Reading the interface of a minibinder against enoyl-CoA hydratase

The starting design was a 69-residue minibinder that lay against enoyl-CoA hydratase with an edge strand and a helix.

Target sequence: MSDEDVKRNIYKIGEIFTMVDQLPQPTIAAINGFAFGGGMELALACDFRVAAAGTQMGLTETSLAIIPGAGGTQRLPRLIGQAKALELILTARRLKAEEALEYGLITAVVKKESLLDECMKFADMMLANGPVALQQAKYAVKQGMNADLQTGLQIERKAYEVTIPTEDRLEALAAFGEKRKPNFKGK

Starting binder: MKIKKEIELEDGITIFEWEAEGLKFIGIKKNGIPVLLIDDLDNVKIDEKVLEFLEEVVEYMKEEVKKNQ

The predicted pose of the binder on its target:
Amino acid sequence: MSDEDVKRNIYKIGEIFTMVDQLPQPTIAAINGFAFGGGMELALACDFRVAAAGTQMGLTETSLAIIPGAGGTQRLPRLIGQAKALELILTARRLKAEEALEYGLITAVVKKESLLDECMKFADMMLANGPVALQQAKYAVKQGMNADLQTGLQIERKAYEVTIPTEDRLEALAAFGEKRKPNFKGK
Amino acid sequence: MKIKKEIELEDGITIFEWEAEGLKFIGIKKNGIPVLLIDDLDNVKIDEKVLEFLEEVVEYMKEEVKKNQ
Repeated sequence: MSDEDVKRNIYKIGEIFTMVDQLPQPTIAAINGFAFGGGMELALACDFRVAAAGTQMGLTETSLAIIPGAGGTQRLPRLIGQAKALELILTARRLKAEEALEYGLITAVVKKESLLDECMKFADMMLANGPVALQQAKYAVKQGMNADLQTGLQIERKAYEVTIPTEDRLEALAAFGEKRKPNFKGK
Repeated sequence: MKIKKEIELEDGITIFEWEAEGLKFIGIKKNGIPVLLIDDLDNVKIDEKVLEFLEEVVEYMKEEVKKNQ
């Protein structure tokens, strides 16, 4: 590949990972093996990361005389702080799942044979809630974090306003008064 | 755009799968709002086929949200 082909390729990867990051739905990366390079960067574009015990992960591109080119230099420090992100990137070292949990890179370490089931249980907890509210809360958190606090609070206000006229909000009030589980429809 | 398998479970829960080039993506949706799982992140190489597949998945997920607005 020419230098221009390499450049075009990494730009495309970055654009697609941004599209994943900006999905309105919650996203979970299930890491059932080794996640390095672009695979790790895809996982970083998701909202949550769950790893099987015995896996390793990292951003090892500097060992290849390049850098993480699809968001790793930006998403990793925003997640685990600058010093730990620089440690991982500049040493190109591999983290075991338990270290990744301690660093805040992943939310849980589970048995390999249980990984999908544990991810599905986590998804079910989110799915028990109002779908519009989930999307708006995710939007408010993620977009608000890209701005100063005052701007973020205005983003939150607009996201909250989207939930006010929903049928689900009225259903939740009715279900509470009737001491039953709400039946959310996503509208 | 290409859902390989869709299984309907209780209470309106649906599991759907995409597979390509040894990669498996699993989504769970309820009432038209999917939660995207990206499974099999073991030595994934982000090549042209993976990128095309991811773009199709993302476009599908965006369209699902529009249908509920």

The binder's fourth strand paired with the target backbone from Pro26 to Ala30. Its helix covered target Ile13, Ile16, Met19 and Val20, while its sheet faced target Leu116, Met120 and Leu127. All structures and effects here were computed, not measured, with each outcome resting on how a predicted interface was rated. Each trial altered the binder and was compared with the baseline, the best design up to that point.

Trial 1 changed helix leucine 54 to glutamine. The leucine had rested against target Ile16 and Leu42. The predicted loss was large, and no reliable binding arrangement emerged. A polar amide probably fitted poorly between these hydrophobic side chains.

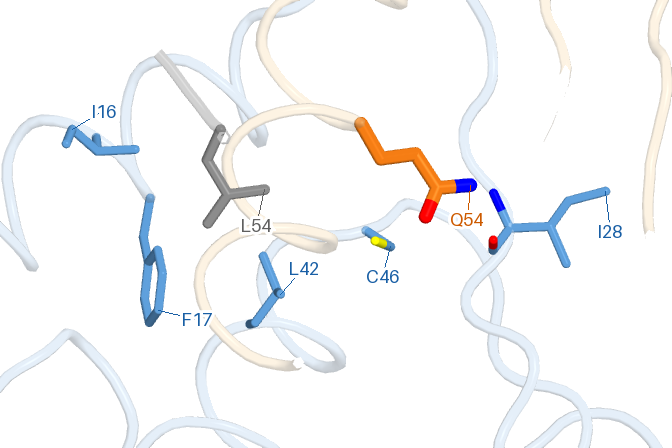
Leucine 54 to glutamine near target Ile16 and Leu42, with the old side chain gray, the new one orange and target residues blue. Dashes in these pictures mark polar contacts in a single prediction; the discussion ignores those that don't recur across predictions.

Trial 2 combined isoleucine 28 to methionine, in the third strand, with leucine 54 to arginine. The isoleucine had touched target Met120 and Leu127, and the leucine target Ile16 and Leu42. Predicted affinity was far lower, and placement was again uncertain. Burying arginine's charge was the likelier problem, though the methionine was not tested alone.

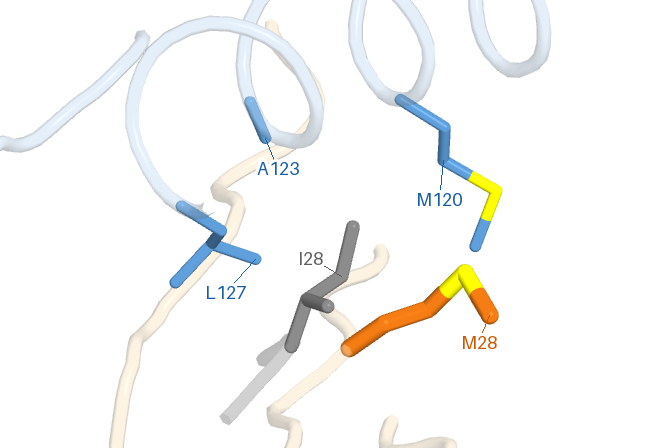
Isoleucine 28 to methionine near target Met120, Ala123 and Leu127.

Trial 3 took valine 58 to asparagine, at a helix position facing target Met19, Val20 and Leu23. This was predicted to diminish binding greatly. The binder had no dependable position, plausibly because those side chains offered asparagine little opportunity for hydrogen bonding.

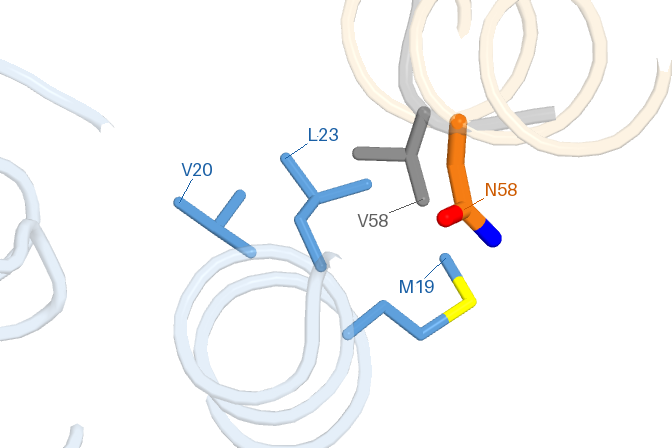
Valine 58 to asparagine beside target Met19, Val20 and Leu23.

Trial 4 paired isoleucine 28 to tryptophan with leucine 36 to lysine. The isoleucine had met target Met120 and Leu127, while the leucine touched target Thr27 and formed backbone hydrogen bonds with target Pro26 and Ile28. The result was a predicted loss. Tryptophan additionally reached target Ala123 and Asp124, but lysine kept only the bond to Ile28. Weaker strand pairing may have outweighed the added contact.

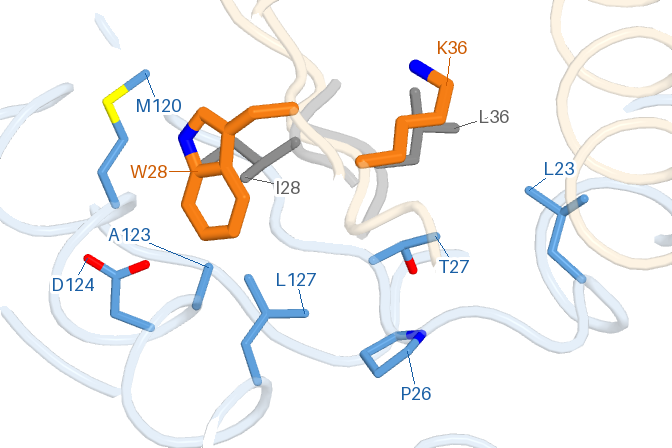
Isoleucine 28 to tryptophan and leucine 36 to lysine, with target Pro26, Thr27, Met120 and Leu127.

Trial 5 changed valine 35 to isoleucine and valine 58 to isoleucine. The first had contacted target Pro26, Ala123 and Leu127, the second target Met19, Val20 and Leu23. Together they were predicted to boost binding, and this became the baseline. Binder Ile35 added target Met126, while Ile58 kept Met19 and Val20 but left Leu23. Slightly larger hydrophobic groups may have filled the interface better.

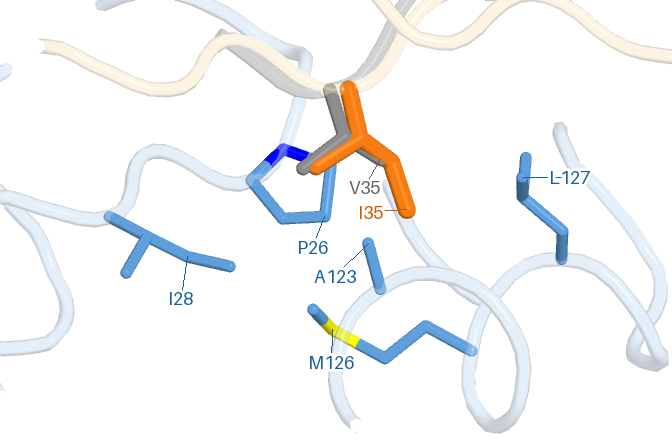
Valine 35 to isoleucine among target Pro26, Ala123, Met126 and Leu127.

Trial 6 changed helix glutamate 55 to valine, where the glutamate now leaned on target Ile16. Predicted affinity was essentially unchanged, so the baseline stayed. Valine made the same contact, suggesting that the charge mattered little here.

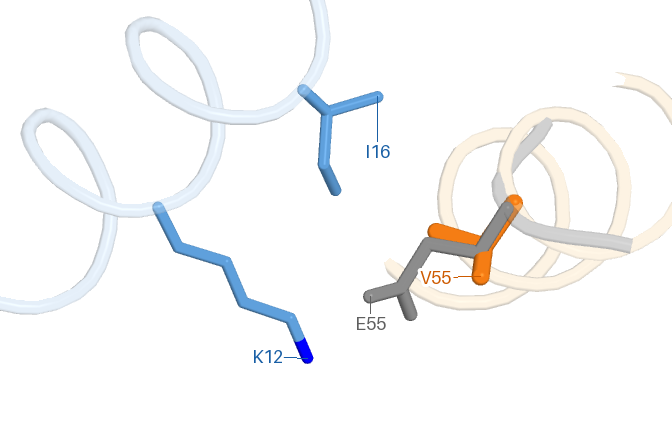
Glutamate 55 to valine near target Lys12 and Ile16.

Trial 7 joined valine 44 to alanine with leucine 51 to phenylalanine. The loop valine had grazed target Gly39, and the helix leucine had met target Ile13 and Ile16. Predicted affinity was lower. Alanine made no lasting contact, and phenylalanine added target Phe17, but binder Asn31 lost target Phe184 and Lys185. The bulkier ring may have nudged the binder aside.

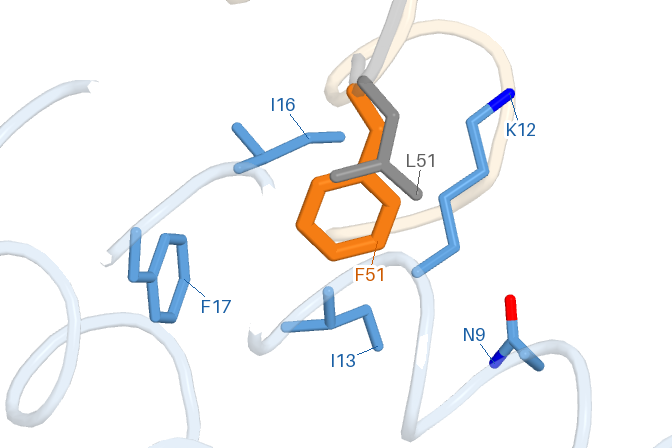
Leucine 51 to phenylalanine near target Ile13, Ile16 and Phe17.

Trial 8 made isoleucine 38 to aspartate and valine 65 to alanine. The isoleucine had paired with the backbone of target Ile28 and Ala30 and touched Leu42 and Cys46; the valine had met target Pro24 and Gln25. The pair was predicted to diminish binding. The binder shifted, with Asp38 now bonding to the backbone of target Ala30, Asn32 and Gly33, and Ala65 retaining only Pro24. The carboxylate was probably ill suited to the hydrophobic site.

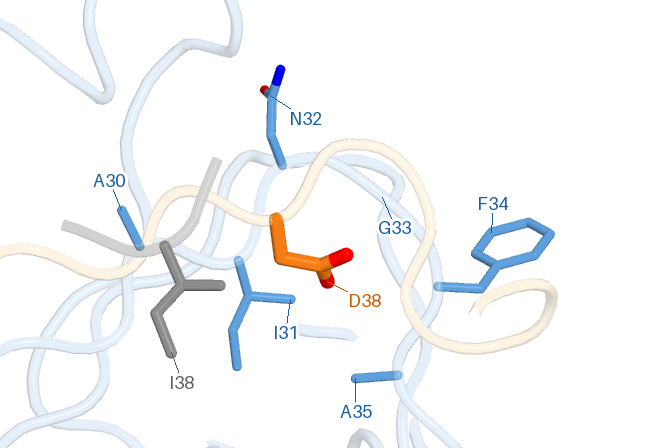
Isoleucine 38 to aspartate with target Ala30, Asn32 and Gly33.

Trial 9 changed aspartate 39 to isoleucine and aspartate 42 to serine. The first, in the edge strand, had only brushed target Ala30. The second, in the following loop, had touched target Gly33 and hydrogen bonded to the backbone of Phe34. A large predicted gain made this the baseline. Binder Ile39 now paired with target Ile28 and Ala30 and touched Cys46, while Ser42 lay lightly against target Asn32 and Gly33. The strand had apparently slid by one residue, since position 39 took over the former role of 38. Isoleucine's preference for strands and hydrophobic surroundings could explain the gain, though the serine may have contributed.

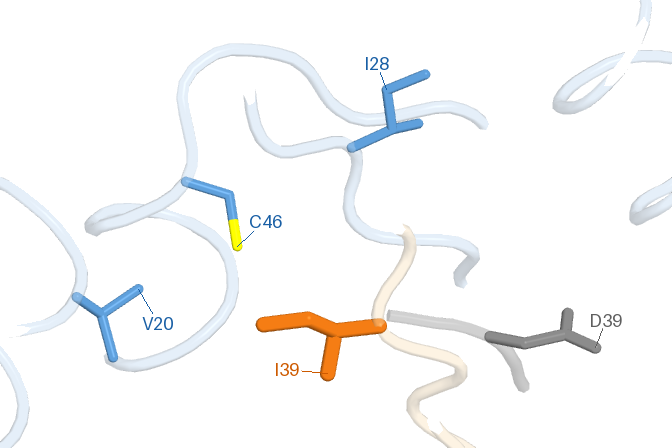
Aspartate 39 to isoleucine near target Val20, Ile28 and Cys46.

Trial 10 combined glutamate 55 to aspartate with isoleucine 58 to proline. The glutamate had skimmed target Ile16 and Met19, and the isoleucine had covered target Met19 and Val20. Predicted affinity fell sharply. Aspartate remained peripheral, proline kept only Met19, and binder Leu54 and Met61 also lost contacts. Proline probably distorted the helix.

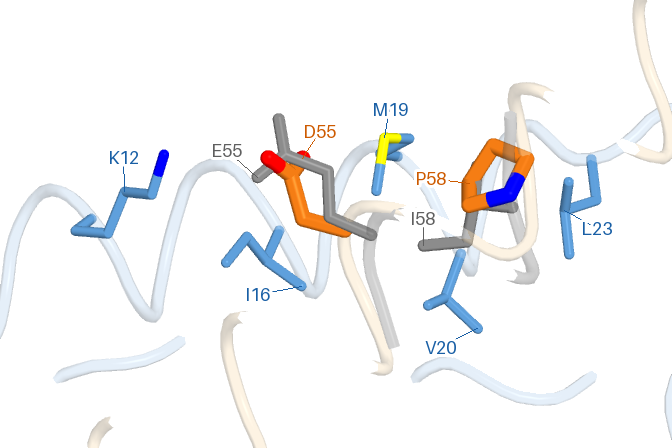
Isoleucine 58 to proline and glutamate 55 to aspartate along target Ile16, Met19 and Val20.

Trial 11 brought leucine 23 to alanine and leucine 37 to proline. The former, in the third strand, had just reached target Leu42, while the latter now paired with the backbone of target Pro26 and Ile28. A large predicted loss followed. Alanine had no steady partner, and proline touched target Thr27 but kept only the bond to Ile28. Proline lacks a backbone amide hydrogen, which likely cost it the other bond.

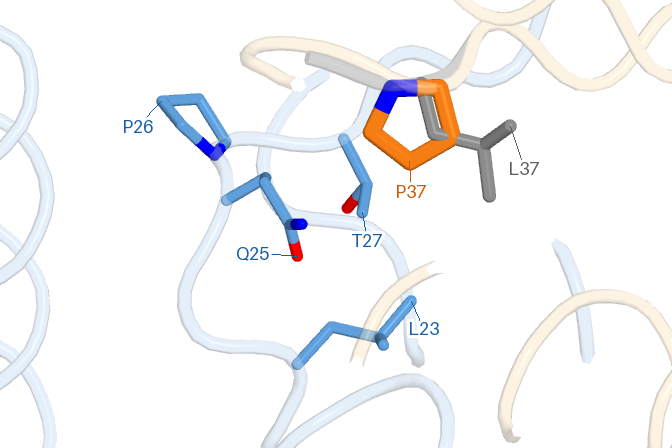
Leucine 37 to proline beside target Pro26 and Thr27.

Trial 12 changed isoleucine 26 to phenylalanine and asparagine 43 to leucine. The strand isoleucine had contacted target Leu116; the loop asparagine had touched target Gly33 and hydrogen bonded to the backbone of Phe34. These replacements were predicted to diminish binding. Phenylalanine found no new partner, and leucine merely brushed Phe34, so the missing hydrogen bond was a plausible cause.

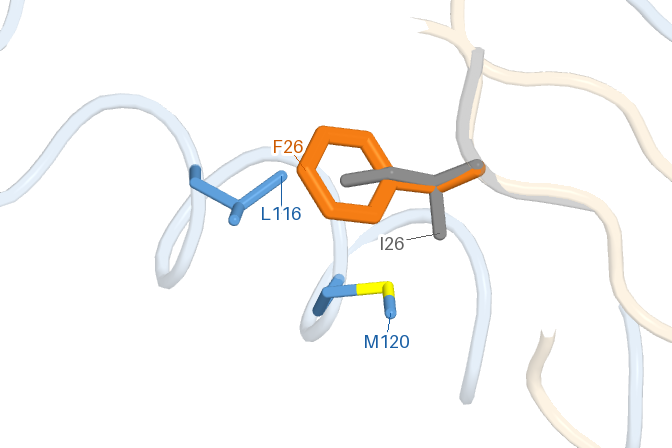
Isoleucine 26 to phenylalanine near target Leu116 and Met120.

Trial 13 paired leucine 54 to tyrosine with glutamate 55 to aspartate. The leucine now sat among target Ile16, Phe17, Val20 and Leu42, with the glutamate at the fringe of Ile16 and Met19. Predicted affinity was much lower. Aspartate leaned on Ile16, and tyrosine kept only Ile16 and Leu42. Its size and hydroxyl probably suited the pocket poorly, although aspartate, a weak helix former, could share the blame.

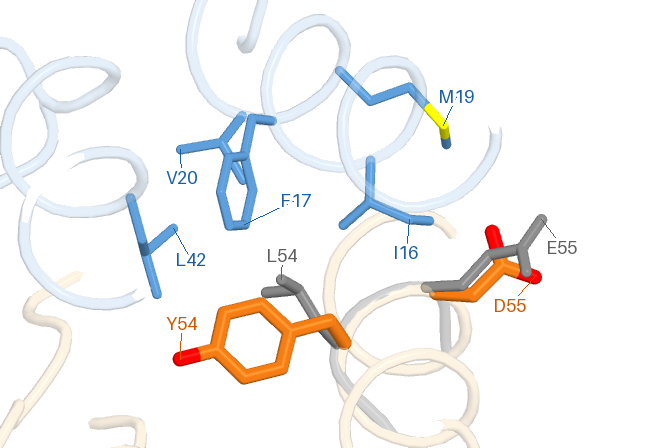
Leucine 54 to tyrosine and glutamate 55 to aspartate near target Ile16, Phe17, Val20 and Leu42.

Trial 14 changed proline 34 to serine in the edge strand, where the proline's backbone had hydrogen bonded to target Gln25. This gave a predicted gain and a new baseline. Serine also bonded to Gln25, binder Ile13 and Lys30 met target Leu127, and binder Asn31 bonded to target Asn183. Removing the rigid ring may have let the neighboring strands settle closer.

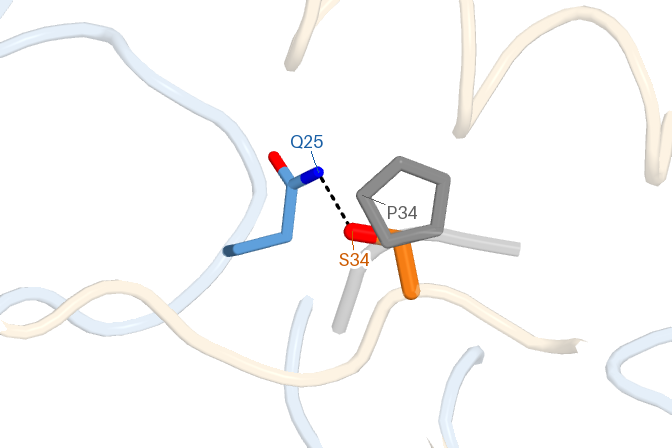
Proline 34 to serine beside target Gln25.

Trial 15 combined lysine 30 to tryptophan with leucine 36 to threonine. The lysine had touched target Leu127, and the leucine now nestled among target Pro26, Ile28, Ala123 and Leu127. The predicted loss was large. Tryptophan still met only Leu127, while threonine gained Met126 but lost Ile28 and Leu127. The shorter, more polar side chain likely underfilled this site, though neither replacement was isolated.

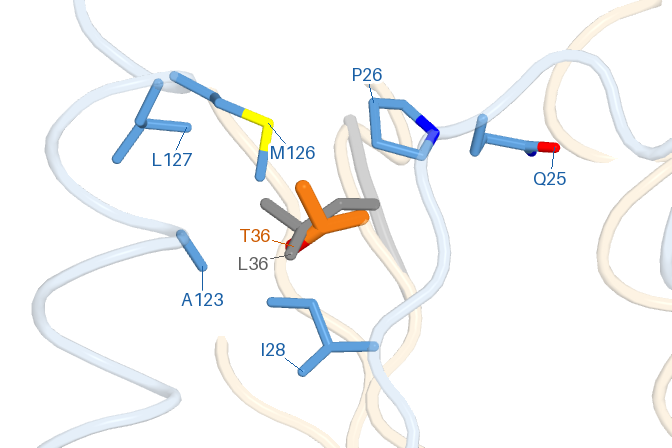
Leucine 36 to threonine among target Pro26, Ile28, Ala123 and Leu127.

The best design was therefore that of trial 14, carrying Ser34, Ile35, Ile39, Ser42 and Ile58. Its interface was confidently modelled, and its predicted affinity was far higher than at the start.

Final binder: MKIKKEIELEDGITIFEWEAEGLKFIGIKKNGISILLIIDLSNVKIDEKVLEFLEEVIEYMKEEVKKNQ

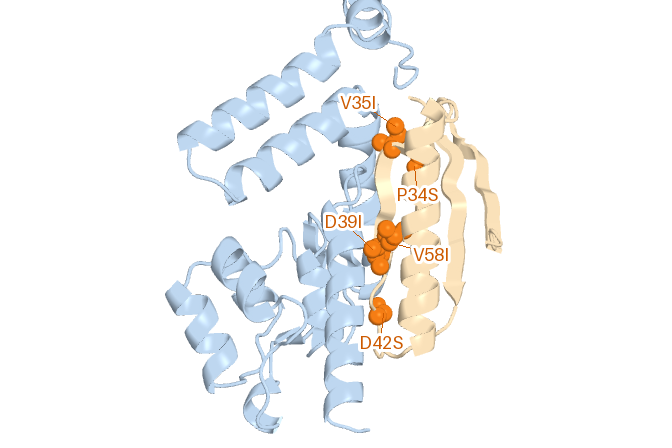
The final complex, with the target pale blue, the binder pale orange and side chains differing from the start as orange spheres.

For this target, the predictions favored an edge strand paired with target Pro26, Ile28 and Ala30 through binder positions 37 and 39, with aliphatic side chains from 35 to 39. On the helix, they favored leucine at 54 and isoleucine at 58, covering the hydrophobic patch around target Ile16, Met19 and Val20, while position 55 tolerated valine. Serine was preferred to proline at 34, beside target Gln25. Features to avoid were polar or charged groups at 36, 38, 54 and 58, proline at 37 or 58, and aromatic enlargement at the sites tried. Apart from the polar replacements at 54 and 58, those warnings came from paired changes and were less certain.